Designing a Nanobody Against the Ribosomal Subunit Interface Protein

A glutamate projects from a helix of the target, the bacterial ribosomal subunit interface protein, and hydrogen-bonds to the backbone of the starting nanobody's CDR3 loop. Around it lies a mix of hydrophobic and charged side chains.

The target sequence: MNVHITGRNLKITPDVRIHIEKNMKKLDYFIDHIYDFKLTLVRQRHIITAEVNINVKKKIIHIFAKTEDIFSVLDMLFDKIEVKLRRYREKLISKRVTPLKESTVEGSASSLQQVEETA

The starting nanobody: QLQLQESGPGLVKPSETLSLTCTVSGGGSIRSFHAWGWIRQPPGKGLEWIGHINFGGNTNYNPSLENRVTISVDTSKNQFSLKLSSVTAADTAVYYCARGLFLLFSPDYIDYRGQGTLVTVSS

Co-folded model of the target and the binder:
């Protein structure tokens, strides 16, 4: 898994990195599903925008948050990340139990719930 | 109650490869948002960062050692290792394995460290 953190018009100080690390521990449950994690922090005057792109199995989750405080924007962003990953994990659990929905139709005893529409 | 324990030979001949393993136990998992690394203290000197790795295989090595250092992870055994090639007497030190922050590993930002193991490079 690759993690990239970028600052634009602000510095990513050690205190900011420690705060990001603290929030990333909330994501430990999802660690095996994340391929790339790209976080961008941008300051424009008094507003800080935190934006993340998370690459999970063939999907990119894009989330942002805006505040005037870099630590609070990170807390807001990661709360949103956790919600999105929880919902995506439920989808991944369903995919692990159910054969790939992009596969051809299969009526076997493997308890298919989603089949590729072919005809 | 995370515990880190170094293991490996305490005596290594010059020009050979120093090889150490760190076993992670006590409920901790290498499959986490942490960095796993090695530091050392030569006799009469301060702590020196050697390098670190996350469970995904991303490594960072001390530039002064990078051509001789390999750090690897075995998630199935919950272990990580150090190999330091072409050793000399200058590599004699107490070696510690450690856990640190996923994005920031340094002696100032480690939260767990092993007890240390002395490795002597001698004929």
């Amino acid at each position: 898994m690759n993690v990239h953190i970028t600052g634009r018009n602000l510095k990513i100080t050690p205190d900011v990195r420690i705060h990001i690390e603290k929030n990333m521990k909330k994501l430990d449950y999802f660690i095996d599903h994340i391929y790339d994690f790209k976080l961008t922090l941008v300051r424009q005057r008094h507003i800080i925008t935190a934006e993340v792109n998370i690459n999970v199995k063939k999907k990119i989750i894009h989330i942002f948050a805006k505040t005037e405080d870099i630590f609070s924007v990170l807390d807001m962003l990661f709360d949103k990340i956790e919600v999105k990953l929880r919902r995506y994990r439920e989808k991944l659990i369903s995919k692990r139990v159910t054969p790939l929905k992009e596969s051809t139709v299969e009526g076997s005893a493997s308890s298919l719930q989603q089949v590729e529409e072919t005809a | 109650q995370l515990q880190l324990q170094e293991s490996g030979p305490g005596l290594v001949k010059p020009s050979e490869t120093l090889s150490l393993t760190c076993t992670v136990s006590g409920g901790g998992s290498i499959r986490s948002f942490h960095a796993w690394g090695w530091i050392r203290q030569p006799p009469g000197k301060g702590l020196e960062w050697i390098g670190h790795i996350n469970f995904g295989g991303n490594t960072n090595y001390n530039p002064s050692l990078e051509n001789r250092v390999t750090i690897s992870v075995d998630t199935s055994k919950n272990q990580f290792s150090l190999k330091l090639s072409s050793v000399t007497a200058a590599d004699t030190a107490v070696y510690y394995c450690a856990r640190g922050l996923f994005l920031l590993f340094s002696p100032d930002y480690i939260d767990y460290r092993g007890q240390g193991t002395l490795v002597t490079v001698s004929s």

All structures and binding changes here are computed, not measured. Residues are numbered sequentially along each chain, not by an antibody scheme.

That glutamate is target E21, and its initial hydrogen-bond partners are binder F102 and L103. The nanobody's CDR1 covers the target from M24 to D32, while CDR2 touches target I31. Each mutant is built from, and compared with, the current lead, the best design so far.

1. Does F33M improve predicted binding over the starting nanobody? Yes, greatly. In CDR1, binder F33 lies against target M1, M24, L27, D28 and I31, with a backbone hydrogen bond to D28. Methionine keeps only M1, M24 and I31, but the surroundings change. Binder H34 gains a hydrogen bond to target K25, binder F102 settles against target E21, and the backbone of binder L103 bonds to target R17. Binder R99 also ceases to sit near the like charge of target K25. The flexible side chain may let the loops seat better. F33M is carried forward.

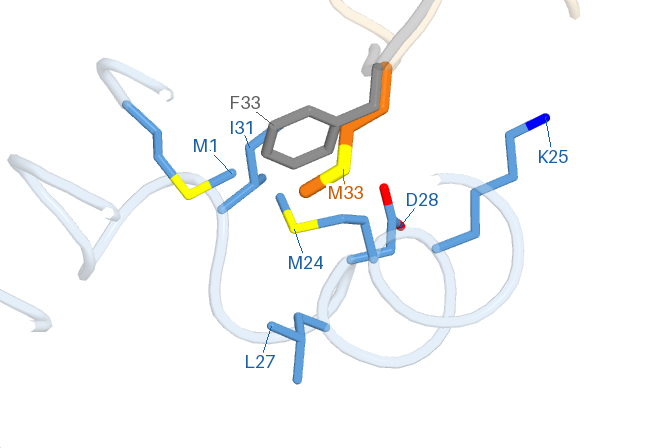
F33M, with the old side chain in gray, the new one in orange, and target M1, M24, K25, L27, D28 and I31 in blue. Only one of the repeated predictions is pictured each time, with dashes for its possible hydrogen bonds; the text follows the consensus of the predictions, so the two can differ.

2. Would the G100H mutant bind more weakly than the current lead, or more strongly? Much more weakly, by prediction. Binder G100 in CDR3 only grazes target E21, and with histidine there the nanobody cannot be placed reliably. No new contacts are available to explain this, though the loop may need glycine's small size or backbone freedom. G100 stays.

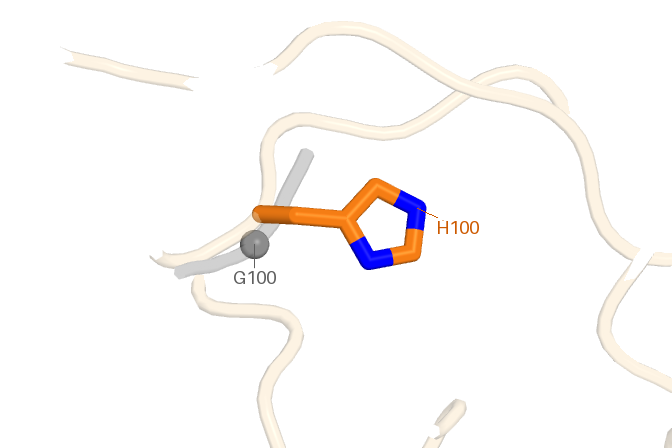
The G100H substitution, with no target residue near enough to be drawn.

3. Does L103V reduce predicted binding? Yes, sharply. Binder L103 in CDR3 rests against target I5, I20 and E21, and its backbone hydrogen-bonds to target R17 and E21. The valine mutant yields no trustworthy bound structure. Shorter and branched next to the backbone, valine may fail to reach the isoleucines or may disturb those bonds. Leucine is kept.

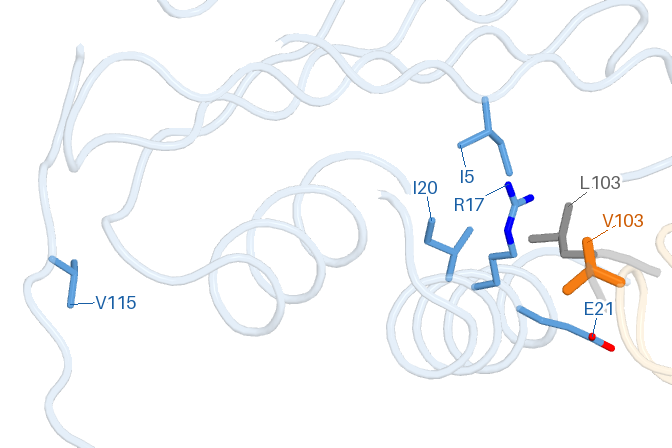
L103V beside target I5, R17, I20, E21 and V115.

4. If H34D is introduced, does computed binding go down? No, it goes up. Binder H34 in CDR1 touches and hydrogen-bonds to target K25, whereas aspartate forms a salt bridge with that lysine. The new negative charge also sits close to target E21, but the attraction apparently outweighs the repulsion. H34D joins F33M in the current lead.

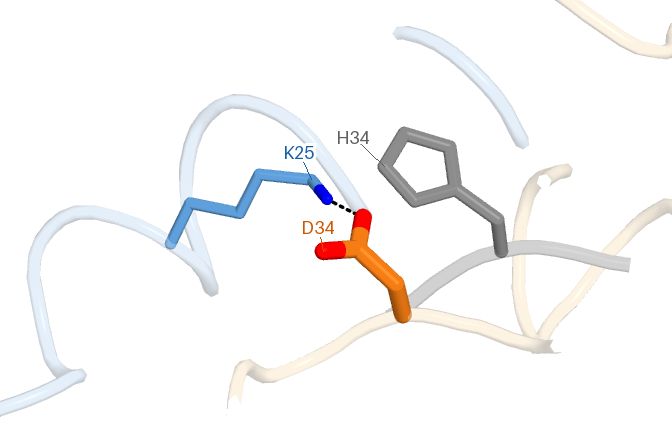
H34D next to target K25.

5. Does L104F affect how the nanobody binds? It seems to: modelled binding weakens greatly. Binder L104 in CDR3 nestles against P14, R17 and I18 on the target helix. With phenylalanine, the arrangement of the complex becomes uncertain, perhaps because a broad, rigid ring fits that surface poorly. The substitution is dropped.

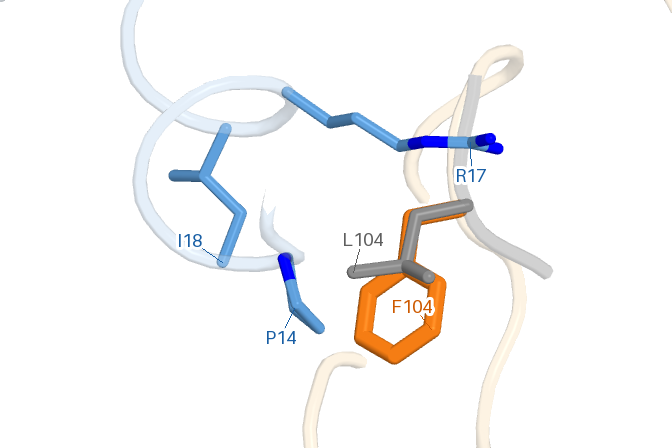
L104F with target P14, R17 and I18.

6. True or false: R31H changes predicted binding very little? False; it deteriorates badly. Binder R31 in CDR1 forms a salt bridge with target D32 in the starting design, but in the current lead it merely brushes target I31, K101, E102 and S103. The histidine mutant has no dependable placement, and such light contacts do not explain so large a loss. R31 remains.

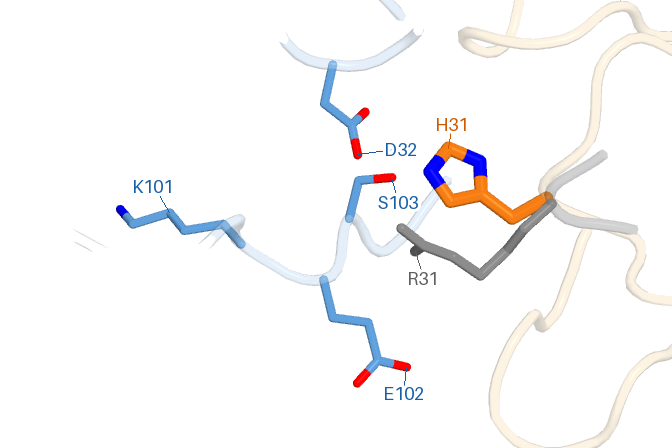
R31H overlaid on the earlier pose, near target D32, K101, E102 and S103.

7. Compared with the current lead, does R31F improve binding? No, binding is predicted to decline steeply. Arginine's glancing contacts again give way to a complex that cannot be modelled with confidence. Since both rings fare poorly, arginine's charge or flexibility may matter in a way the contacts do not reveal. The current lead is unchanged.

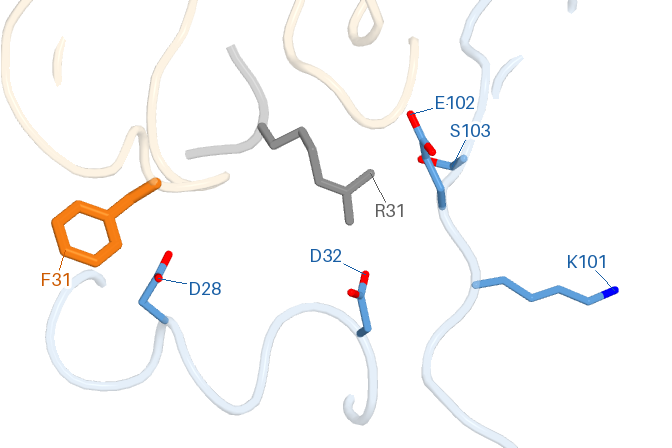
R31F overlaid on the earlier pose, near target D28, D32, K101, E102 and S103.

8. Would the G57I mutant be a weaker binder or a stronger one? Far weaker, the prediction says. Binder G57 in CDR2 skims target V105 and A109, while isoleucine skims target M1 instead. Binder M33 and F55 gain contacts with target D28 and V3 respectively, but binder F102 loses target Q113 and binder L104 loses target R17. Added bulk in CDR2 may therefore unsettle CDR3. Glycine is retained.

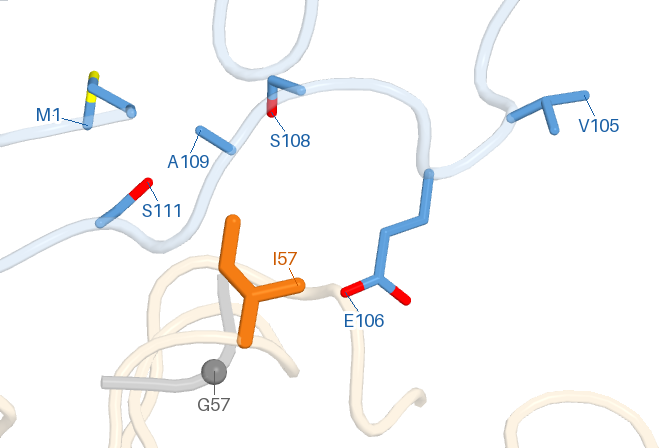
G57I among target M1, V105, E106, S108, A109 and S111.

9. Does N54F reduce modelled binding? Yes, by a wide margin. Binder N54 in CDR2 lies against target Q113 and hydrogen-bonds to it. A phenylalanine side chain cannot make that bond and meets target M1 instead, while neighbouring binder F55 loses both M1 and Q113. Extra contacts from binder M33 to the target helix apparently do not compensate. N54 stays.

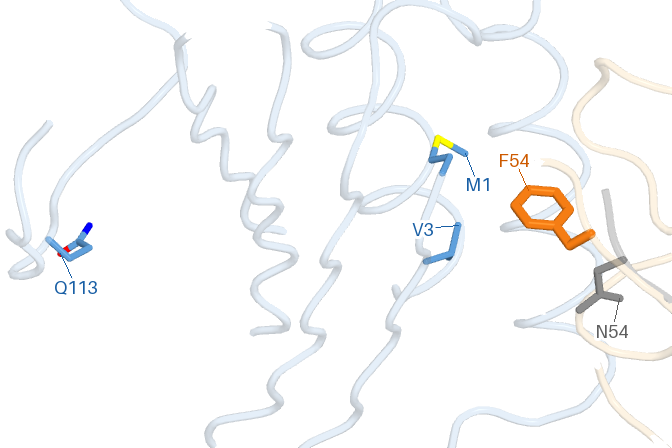
N54F with target M1, V3 and Q113.

10. If L103F is introduced, is binding expected to go down? Yes, it drops a long way. In the current lead, binder L103 fits against target I5 and I20, with backbone bonds to target R17 and E21. The phenylalanine mutant finds no convincing position on the target. Taken with valine, this suggests that the site selects for leucine's shape as well as its hydrophobicity. Leucine is kept again.

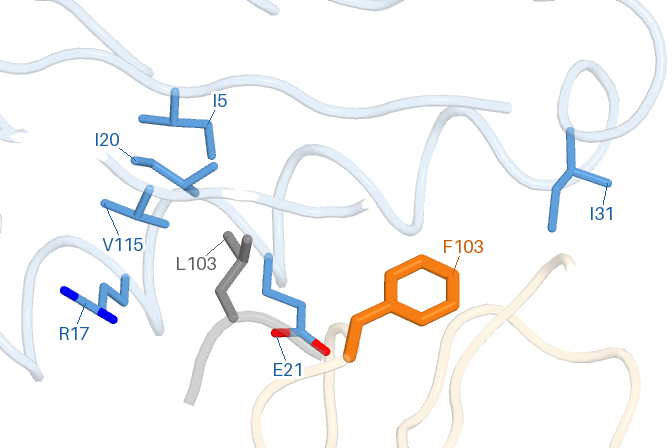
L103F overlaid on the earlier pose, with target I5, R17, I20, E21, I31 and V115.

11. Does L104I make a difference to binding? It appears to: predicted binding weakens. Isoleucine preserves leucine's contacts with target P14 and R17 but misses I18. Elsewhere, binder L103 gains contact with target E21 and binder F55 loses target Q113. Moving the branch nearer the backbone may leave the side chain less able to span this patch of helix. L104 remains.

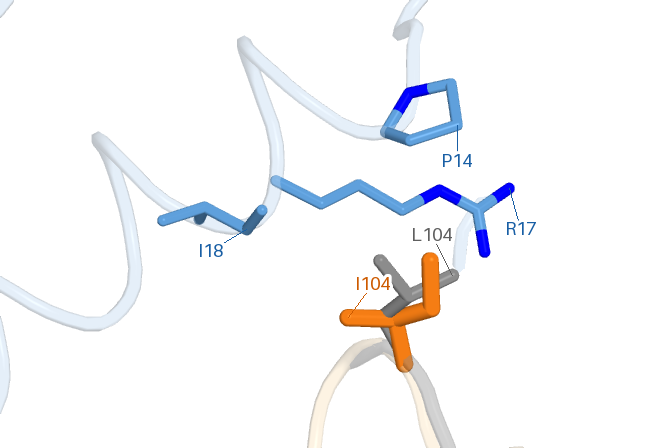
L104I beside target P14, R17 and I18.

12. True or false: N58F leaves computed binding about where it is? False; it deteriorates. Binder N58 in CDR2 touches target S111 and L112, while phenylalanine touches S111 and Q113. Binder T70 and S72 pick up target E106, but binder F102 loses target Q113. The ring may compete with CDR3 for that glutamine, or suit this partly polar stretch less well. It is not adopted.

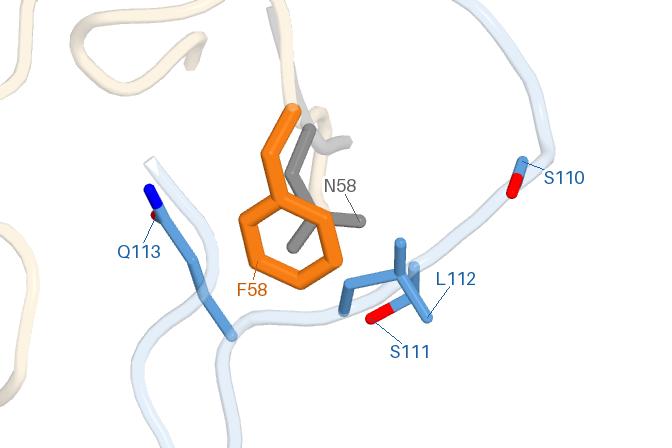
N58F along target S110, S111, L112 and Q113.

13. Does the N54L mutant improve on the current lead? No, predicted binding declines heavily. Leucine gives up asparagine's hydrogen bond to target Q113 and finds no lasting partner. The nanobody shifts, and despite gains at binder M33 and L103, binder F55, N58 and L101 lose target Q113, L112 and I18 respectively. Both hydrophobic replacements suggest that the bond to Q113 helps position CDR2. Asparagine is retained.

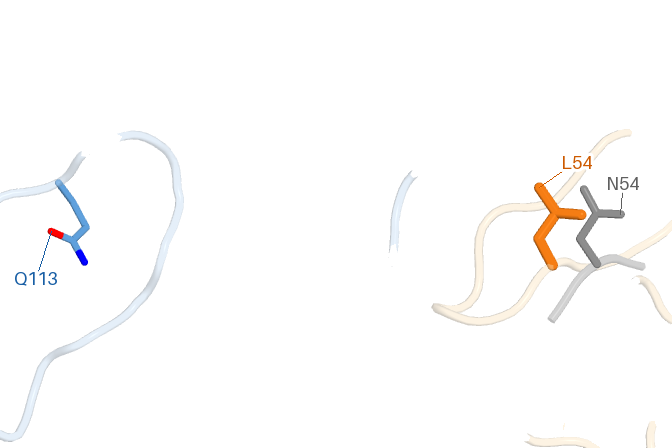
N54L with target Q113.

14. Would the L101G mutant bind more weakly or more strongly? More strongly, according to the prediction. Binder L101 in CDR3 leans on target I18 and E21, whereas glycine hardly reaches E21. However, binder L103 gains contact with that glutamate, binder M33 trades target M1 for K25 and D28, and binder D34 is no longer close to the like charge of target E21. Removing the side chain may let the loops settle more comfortably. L101G enters the current lead.

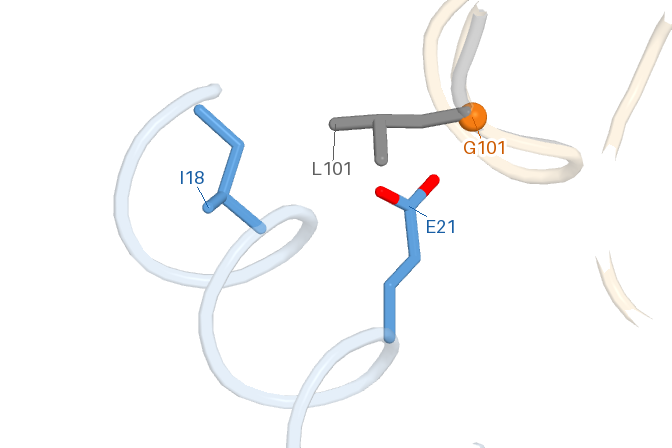
L101G beside target I18 and E21.

15. Does G56R reduce computed binding? Yes, severely. Binder G56 in CDR2 makes only faint contact with target A109 and S111. Arginine reaches target M1 and Y35 and hydrogen-bonds to the target backbone at I31, D32 and I34, while binder R31 regains its salt bridge with D32. Yet binder M33, F55 and F102 no longer rest against target K25, M1 and E21 respectively. The new bonds may come at the expense of the existing fit. G56 stays.

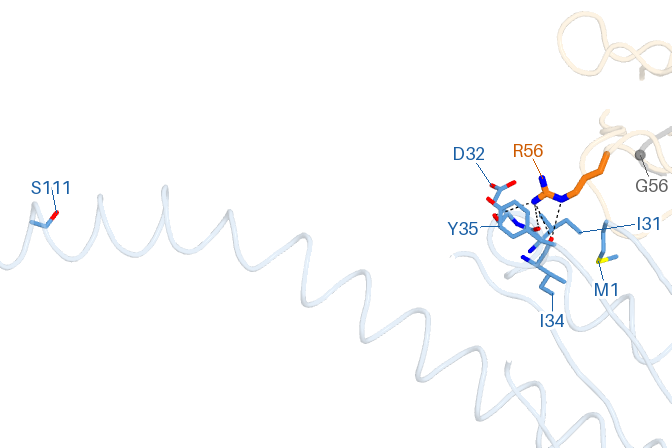
G56R among target M1, I31, D32, I34, Y35 and S111.

The best design overall carries F33M, H34D and L101G. It is predicted to bind far better than the starting nanobody, with moderate confidence in the modelled interface.

Its sequence: QLQLQESGPGLVKPSETLSLTCTVSGGGSIRSMDAWGWIRQPPGKGLEWIGHINFGGNTNYNPSLENRVTISVDTSKNQFSLKLSSVTAADTAVYYCARGGFLLFSPDYIDYRGQGTLVTVSS

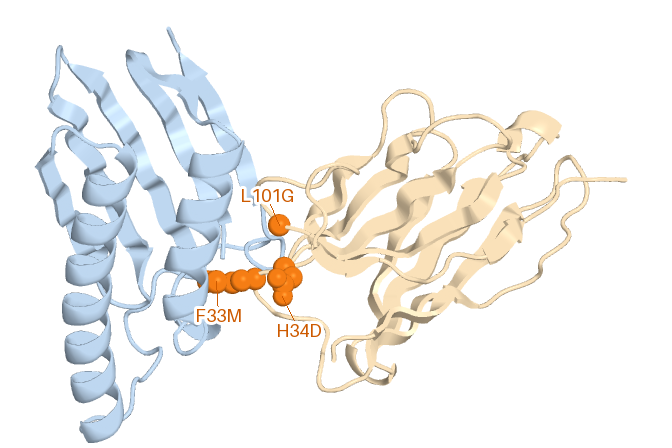
The whole final complex, with the target in pale blue, the binder in pale orange, and the F33M, H34D and L101G substitutions as orange spheres.

The predictions favor a binder whose CDR3 backbone, at positions 102 to 104, hydrogen-bonds to target E21. Leucine is preferred at binder 103, against target I5 and I20, and at binder 104, against target P14, R17 and I18. Binder F102, which is never varied, also reaches target M24 and Q113, and glycine does better than the alternatives examined at binder 100 and 101. In CDR1, the predictions favor a flexible methionine at 33 over target M24 and I31, an aspartate at 34 to pair with target K25, and arginine at 31. In CDR2, they favor asparagine at 54 to bond with target Q113 and at 58 beside target S111 and L112, while binder F55 covers target M1 and I31.

They disfavor bulky replacements for binder glycines 56, 57 and 100, rings at 31 or 58, hydrophobic side chains at 54, and reshaping the leucines at 103 and 104. Across these models, how the loops fit together seems to count for more than how much any one side chain touches.